Side-chain swaps in a minibinder against an ABC transporter ATP-binding protein

The target, a bacterial multidrug ABC transporter ATP-binding protein, had this sequence: MADAIRIDKLQKTFRLGFIPKTRPILKGISFSVREGEIFGYLGPNGAGKTTTIKCLLGLIHPDAGTIEIFGRSHLSPRSREPLGFLPENPYFYDYLTAREFLAFTADLFGLARKETGGRIARLLKLVGLERAADLPLRKFSRGMLQRAGLAQALINDPKLVILDEPLGGMDPLGRKEIRDIIVRFKDEGKTVFFTSHILQDIEMICDRVAIIVGGRIVKEGALRDLVSERVLFTEATVSGLFPDAFRGLAESVSVQGDRVLLRIFEESKVGEVLDLVRAHKGRLVSLSPRTETLEDIFVETVTRT

The starting binder, a 74-residue minibinder, had this sequence: DEEDEEIEDALDQFVYFLSYFFSNPERQPQAEKLLSAINDPDILEKLAEVIKRRAEENEEFKPTAEFAERKIKR

Here is the predicted structure of the unmutated complex.
Amino acid sequence: MADAIRIDKLQKTFRLGFIPKTRPILKGISFSVREGEIFGYLGPNGAGKTTTIKCLLGLIHPDAGTIEIFGRSHLSPRSREPLGFLPENPYFYDYLTAREFLAFTADLFGLARKETGGRIARLLKLVGLERAADLPLRKFSRGMLQRAGLAQALINDPKLVILDEPLGGMDPLGRKEIRDIIVRFKDEGKTVFFTSHILQDIEMICDRVAIIVGGRIVKEGALRDLVSERVLFTEATVSGLFPDAFRGLAESVSVQGDRVLLRIFEESKVGEVLDLVRAHKGRLVSLSPRTETLEDIFVETVTRT
Amino acid sequence: DEEDEEIEDALDQFVYFLSYFFSNPERQPQAEKLLSAINDPDILEKLAEVIKRRAEENEEFKPTAEFAERKIKR
Repeated sequence: MADAIRIDKLQKTFRLGFIPKTRPILKGISFSVREGEIFGYLGPNGAGKTTTIKCLLGLIHPDAGTIEIFGRSHLSPRSREPLGFLPENPYFYDYLTAREFLAFTADLFGLARKETGGRIARLLKLVGLERAADLPLRKFSRGMLQRAGLAQALINDPKLVILDEPLGGMDPLGRKEIRDIIVRFKDEGKTVFFTSHILQDIEMICDRVAIIVGGRIVKEGALRDLVSERVLFTEATVSGLFPDAFRGLAESVSVQGDRVLLRIFEESKVGEVLDLVRAHKGRLVSLSPRTETLEDIFVETVTRT
Repeated sequence: DEEDEEIEDALDQFVYFLSYFFSNPERQPQAEKLLSAINDPDILEKLAEVIKRRAEENEEFKPTAEFAERKIKR
């Protein structure tokens, strides 16, 4: 069995900048990613997901443990040659077209000019940007920019693609489009490692997952062992009313400046909140449903002991 | 902070690209091309600090560090 990633007892502690204290972030994590799979790395913010990625990429050095990428130590610069990487908030050269952006990135990797034209055309098609190829990136929607970033992550023809929160900040349609692209990466023989806090997105496309909480792997295995798909509550922000006005309508009522933040667990009470705001000439600032996230699952798991 | 996270992510992306350069100093033209494409002065300044530290360990990176310093001043 060939592993694309093998992490054994990885530890990482940071020094707090202005305070002479250390903060352990990775506390001896171990897991493996098999070649050719879509692997989800799930955890709440602060659990160590980004720190793990930075160690994989050689951007920071772990304090202990080992990392192998396709059987080679991550300490060798050659271990990073088969990698593609897309951070959560990638930088875009908004004055370039999508075609020019991909060509620029190819040149950074030193790819032969004869290889790049056909590769760029194929990648633009893969991510659904062939008709926008000659538009400047400043004219791209957030979803189009994300798809351009996914194409960029493949420009060096990697065997392993590392994606940090690639679905973050997307509406449901945008998330579906990105998920479909990630599946196509696997169909082309790539190994995909991606982080997420949205269990539903992972349930739809991942083969295996690891769950990280508090710097430790709490679960690893087939996705089917970790399934939970629920809407938890609706989150509302209103102004022009006092918090007491919402008594009995929301499980959580808090104040932030001149605004009242609500967590409404019963869907039928969302309408009652909206009616109350209108009756008192208040203002609805925002209204959004919250599904059960991996963070919610991890908080629940941790608090049980 | 959202702006700090965006800067950190961009920095990670650029350092990843430069990791190929750091293993092969002959790729200095690619490093200069990357630096020339960055318009955000905060990102450029932080990236120049990373390059400067590498140049302290390996003198072959000094021209790239000097290029980055000139870019910041312009």

The site combined hydrophobic target residues, including L57, L59, F85, F104, L108 and F109, with a loop running from P87 to Y95 and charged residues such as K54 and D107. Helices 1 and 2 of the binder made most of the starting contacts. All structures and binding effects described here were predicted by computer, and none was measured.

1. Computed for Q to N at position 30 with L to A at position 34: weaker binding to the target. Both original residues, in helix 2, had rested against target L108. The variant had no reliable pose, so its contacts were unknown. Shortening both side chains probably uncovered that leucine, though neither swap was tested alone.

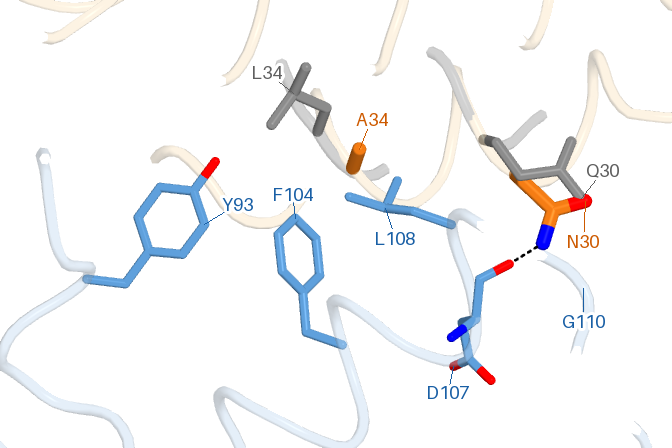
Binder swaps Q30N and L34A near target F104, D107 and L108, with old side chains gray, new ones orange and target residues blue. In every panel, a dashed line is a polar contact in that particular model; only those that persist from model to model count as bonds in the text.

2. The binder with E to K at position 6 and K to L at position 33 was predicted to roughly match the running best, still the starting design. In helix 1, K6 lay against target N89 as E6 had. In helix 2, L33 kept the contact with target F104 and added L108, but gave up the lysine's salt bridge to D107. Extra hydrophobic contact may have offset the lost charge pair. Neither swap was kept.

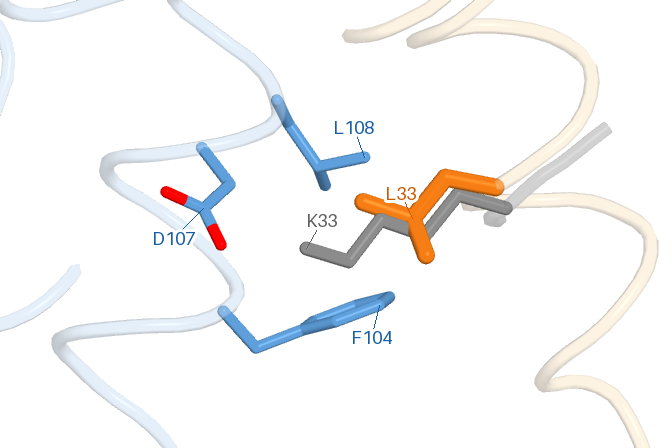
Binder swap K33L beside target F104, D107 and L108.

3. Step 3 tried K to F at position 46; binding to the target dropped, per model. Neither side chain at this helix 3 position made steady contact with the target. Elsewhere, binder D12 settled against target K54, while binder E5 came near the like-charged target E88. That repulsion might have contributed, but no direct contact explained the loss.

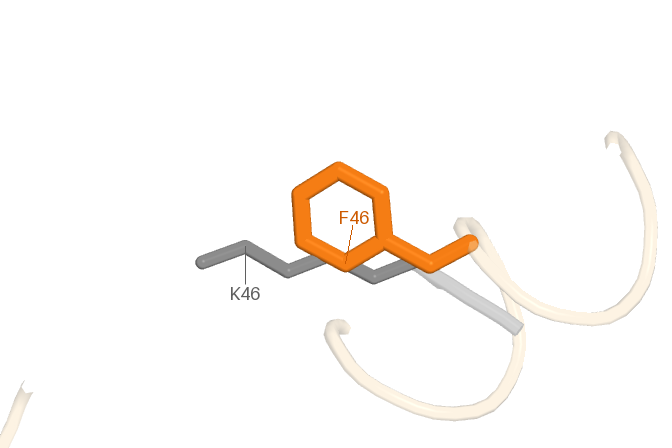
Binder swap K46F, with no target residue close enough to draw.

4. In simulations of the complex, the variant with Y to A at position 16 was predicted to bind far less favorably than the running best. From helix 1, Y16 had packed against target L57 and F85 and hydrogen-bonded to the backbone of L83. Alanine could supply neither the ring nor the hydroxyl, and the variant could not be placed with confidence. The tyrosine therefore looked like an anchor.

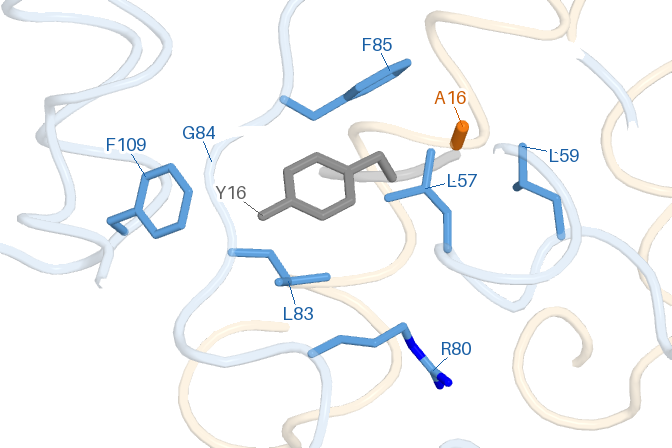
Binder swap Y16A among target L57, L83, F85 and their neighbors.

5. With D to S at position 9, the predicted affinity was higher than that of the running best. D9, in helix 1, had hydrogen-bonded to target N89, but its negative charge sat near target E88 and D164. S9 stayed against N89 and hydrogen-bonded to the backbone of E88 and N89. A small neutral hydroxyl probably suited this acidic spot by bonding without repulsion. Although contacts with target P87, P77 and E81 were lost, the variant became the running best.

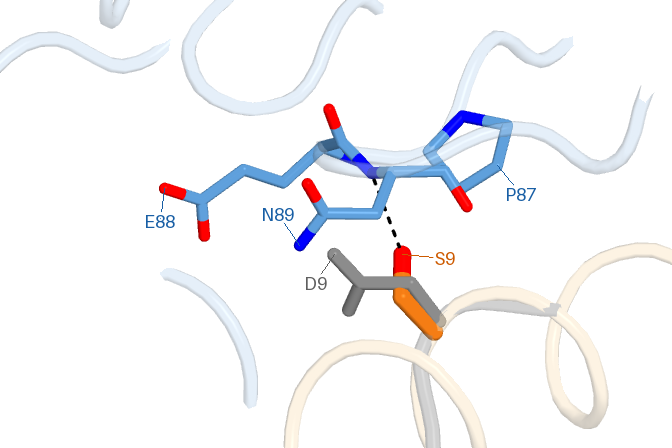
Binder swap D9S beside target P87, E88 and N89.

6. Computed for A to W at position 10 with I to F at position 43: much weaker binding. A10 in helix 1 and I43 in helix 3 had both touched target Y91. No dependable pose emerged for the variant. The larger rings plausibly crowded the space around that tyrosine, but their separate effects were unknown.

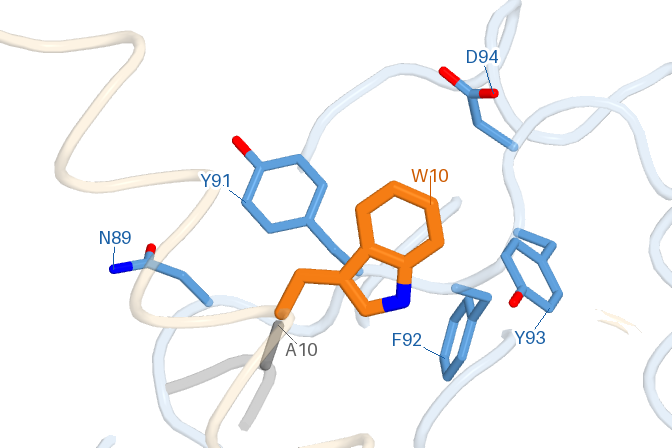
Binder swap A10W near target N89, Y91 and Y93.

7. The binder with S to L at position 19 and D to K at position 40 was predicted to outbind the running best. S19, in helix 1, had made no steady contact, whereas L19 packed against target L59. Loop residue 40 only grazed target Y91, before and after. Binder R54 also gained a hydrogen bond to the backbone of target L59. The leucine pairing offered a likely explanation, although the charge reversal could have contributed. Both swaps were carried forward.

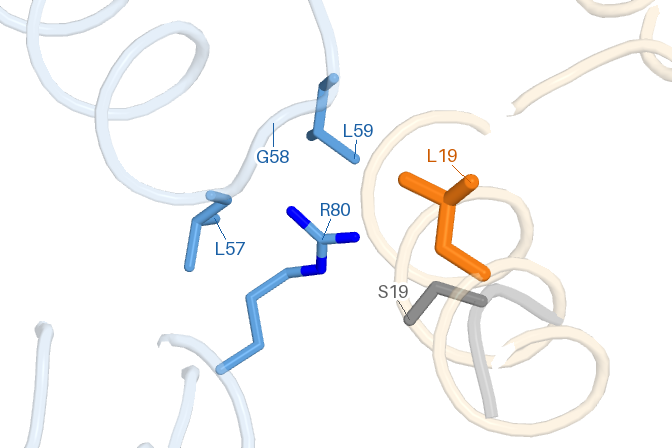
Binder swap S19L near target L57, G58, L59 and R80.

8. Step 8 tried Q to H at position 13; modelled binding fell. Q13, in helix 1, had packed against target P87 and P90 and hydrogen-bonded to Q152 and the backbone of Y91. H13 kept P87 and Q152 and reached F85, but lost P90 and the bond to Y91. Here the ring's new packing apparently did not repay what the flexible amide had provided, and the running best stood.

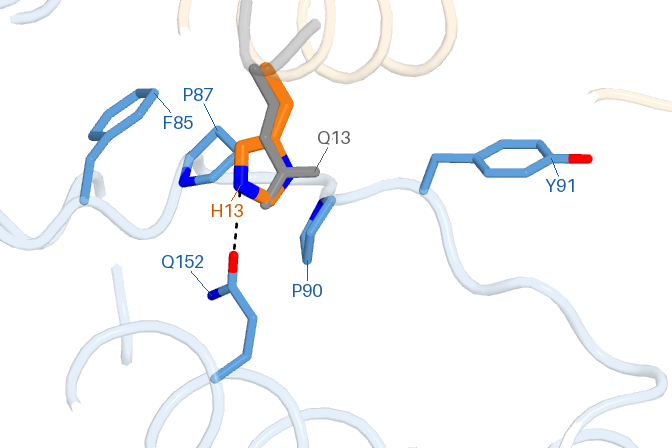
Binder swap Q13H among target F85, P87, P90, Y91 and Q152.

9. In simulations, the variant with K to M at position 40 was computed to bind much less favorably than the running best. K40 had only brushed target Y91, and the variant gave no trustworthy pose, so contacts did not account for so large a loss. Since aspartate and lysine had both been accommodated, this binder loop may have preferred a charged, water-friendly side chain.

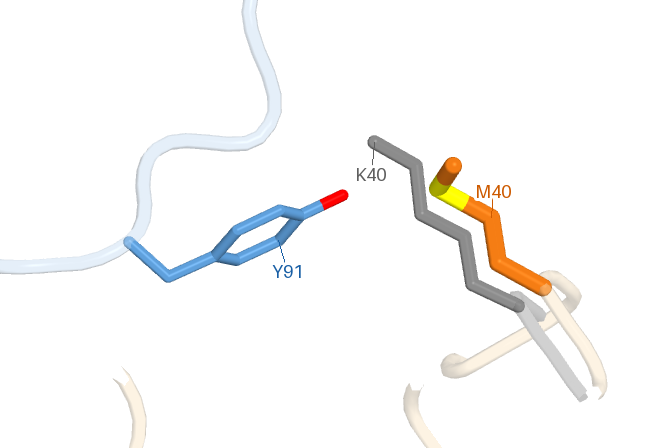
Binder swap K40M near target Y91.

10. With I to L at position 72, affinity seemed about the same in the model. Neither residue at this helix 4 position steadily touched the target, though binder Y20 regained its contact with target E81. Exchanging similar hydrophobic side chains away from the interface apparently mattered little, and I72 stayed.

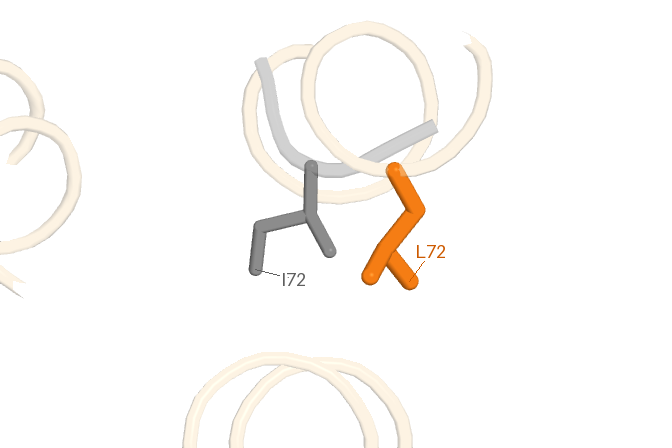
Binder swap I72L, with the old binder laid onto the new pose and no target residue close enough to draw.

11. Computed for Y to Q at position 20 with Q to W at position 30: weaker binding. In helix 1, Q20 still touched target F109, but without the tyrosine's aromatic face. In helix 2, W30 lay against the charged target D107, whereas Q30 had covered L108. Either change could have been costly, and added packing by binder F17 and L34 did not rescue the pair.

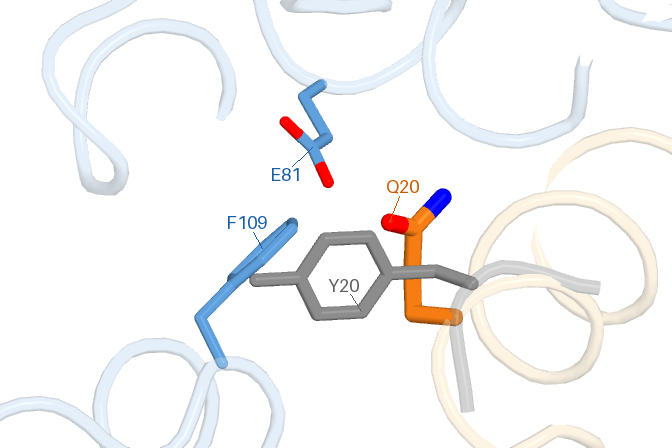
Binder swap Y20Q beside target E81 and F109.

12. The binder with Q to H at position 13 and E to D at position 60 was predicted to bind more tightly than the running best. H13 packed against target F85 and P87, without the glutamine's hydrogen bonds. In helix 4, the shorter D60 lost the salt bridge that E60 had made with target R80. Meanwhile, binder A10 and L34 gained backbone hydrogen bonds to target N89 and Y93, respectively. Because H13 alone had lost ground in step 8, D60 made the difference in this pairing, perhaps by letting the binder reseat. D60 was never tested alone, and both swaps entered the running best.

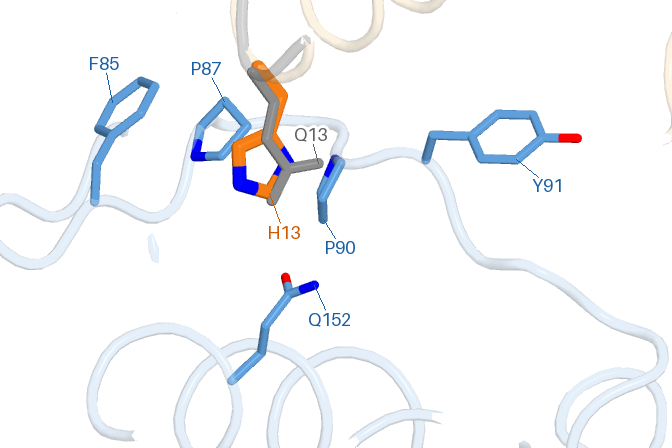
Binder swap Q13H with target F85, P87, P90, Y91 and Q152 around it.

13. Step 13 tried A to Q at position 10 with F to L at position 17; binding dropped sharply, per model. In helix 1, Q10 still touched target Y91 but lost the backbone hydrogen bond to N89, while L17 met target F109 with a smaller surface than phenylalanine had. Binder L19 left target L59 and R80, binder F61 moved onto L59, and the bond from binder L34 to target Y93 disappeared. The pair seemed to have shifted the binder's seating.

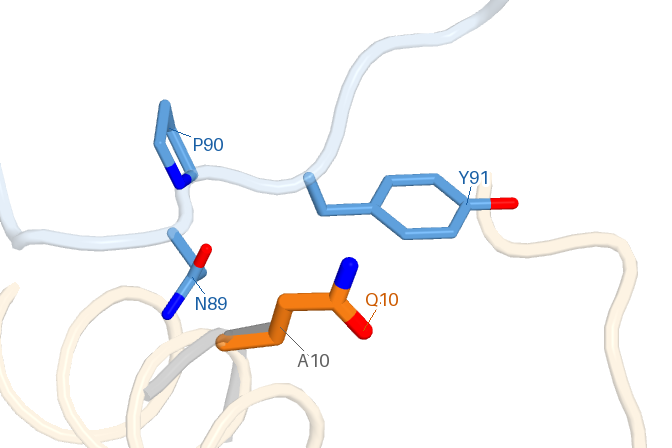
Binder swap A10Q beside target N89, P90 and Y91.

14. In simulations, the variant with only A to Q at position 10 was predicted to bind less favorably than the running best. Q10 retained alanine's contacts with target N89 and Y91, yet binder L19 lost target R80 and binder L34 lost its bond to target Y93. The longer side chain probably nudged the binder out of place, consistent with step 6. The steeper fall in step 13 suggested that L17 had added a cost of its own.

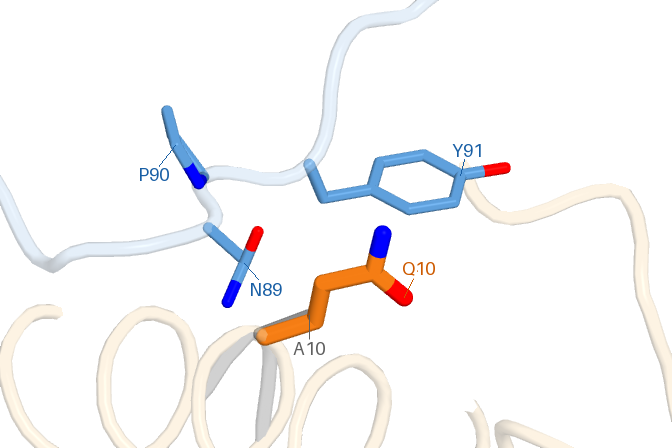
Binder swap A10Q against the target loop residues N89, P90 and Y91.

15. With N to E at position 58 and R to E at position 74, the expected affinity was far lower than that of the running best. Neither original loop residue had steadily contacted the target. E58 formed a salt bridge with target K12 and touched target F14, while E74 remained unengaged. However, binder A10 lost its backbone bond to target N89, and binder H13 left target F85. The new contacts may have drawn the binder off its seat, or the added negative charge may have hurt; the swaps were not separated.

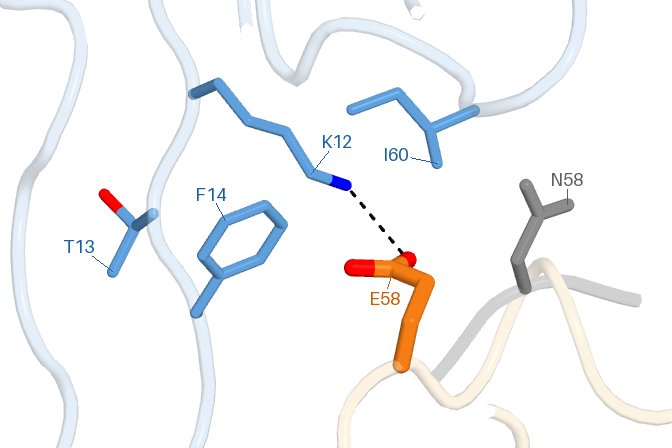
Binder swap N58E near target K12 and F14, with the old binder laid onto the new pose.

16. Computed for L to E at position 19: much weaker binding. L19 had packed against target L59 and R80, but E19 merely skimmed G58 and R80 and formed no salt bridge. Binder H13 traded target F85 for a hydrogen bond to Q152, and binder L34 lost its bond to target Y93. A carboxylate was probably a poor partner for target L59, which supported the hydrophobic reading of step 7.

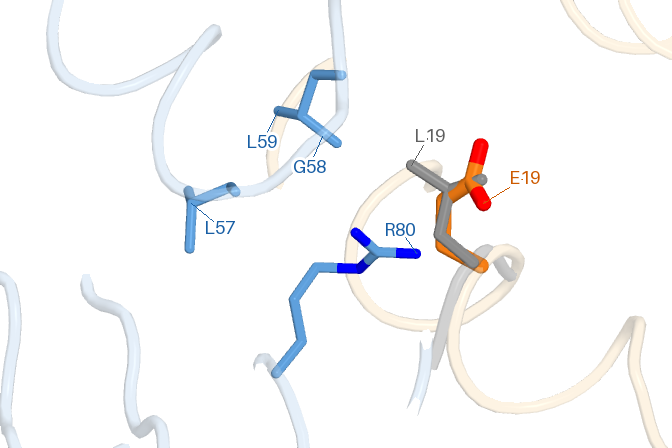
Binder swap L19E near target G58, L59 and R80.

The best design overall came from step 12. It carried S9, H13, L19, K40 and D60, had a confidently modelled interface, and was predicted to bind far better than the starting design.

Its sequence was: DEEDEEIESALDHFVYFLLYFFSNPERQPQAEKLLSAINKPDILEKLAEVIKRRAEENEDFKPTAEFAERKIKR

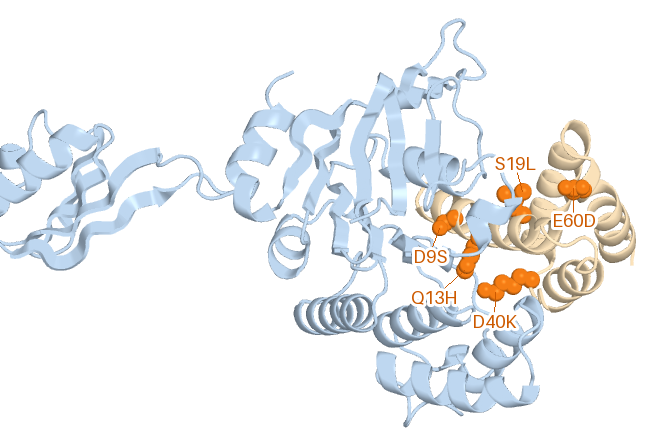
The whole final complex, with the target pale blue, the binder pale orange and the side chains that differed from the start as orange spheres.

Taken together, the predictions favored a binder whose helix 1 offered a tyrosine at position 16 to target L57, L83 and F85, a leucine at 19 to target L59 and R80, and probably aromatic rings at 17 and 20 to target F109. Against the target loop, they favored a small, neutral hydrogen-bonding residue at 9 and an alanine at 10. Histidine at 13 was favored only alongside aspartate at 60. In helix 2, Q30 and L34 covered target L108, while position 33 appeared to accept lysine or leucine. Binder E8 and D12, never varied, paired with target K54.

The predictions disfavored trimming the side chains that covered hydrophobic target residues, adding bulk beside target Y91, and placing acids at 9 or 19. They also disfavored replacing the lysines at 40 and 46 with the hydrophobic residues tried, despite their limited or absent contact with the target, and adding glutamates at 58 and 74 together. Overall, the models suggested that this target wanted its hydrophobic patches covered and its loop met closely by small side chains and backbone hydrogen bonds.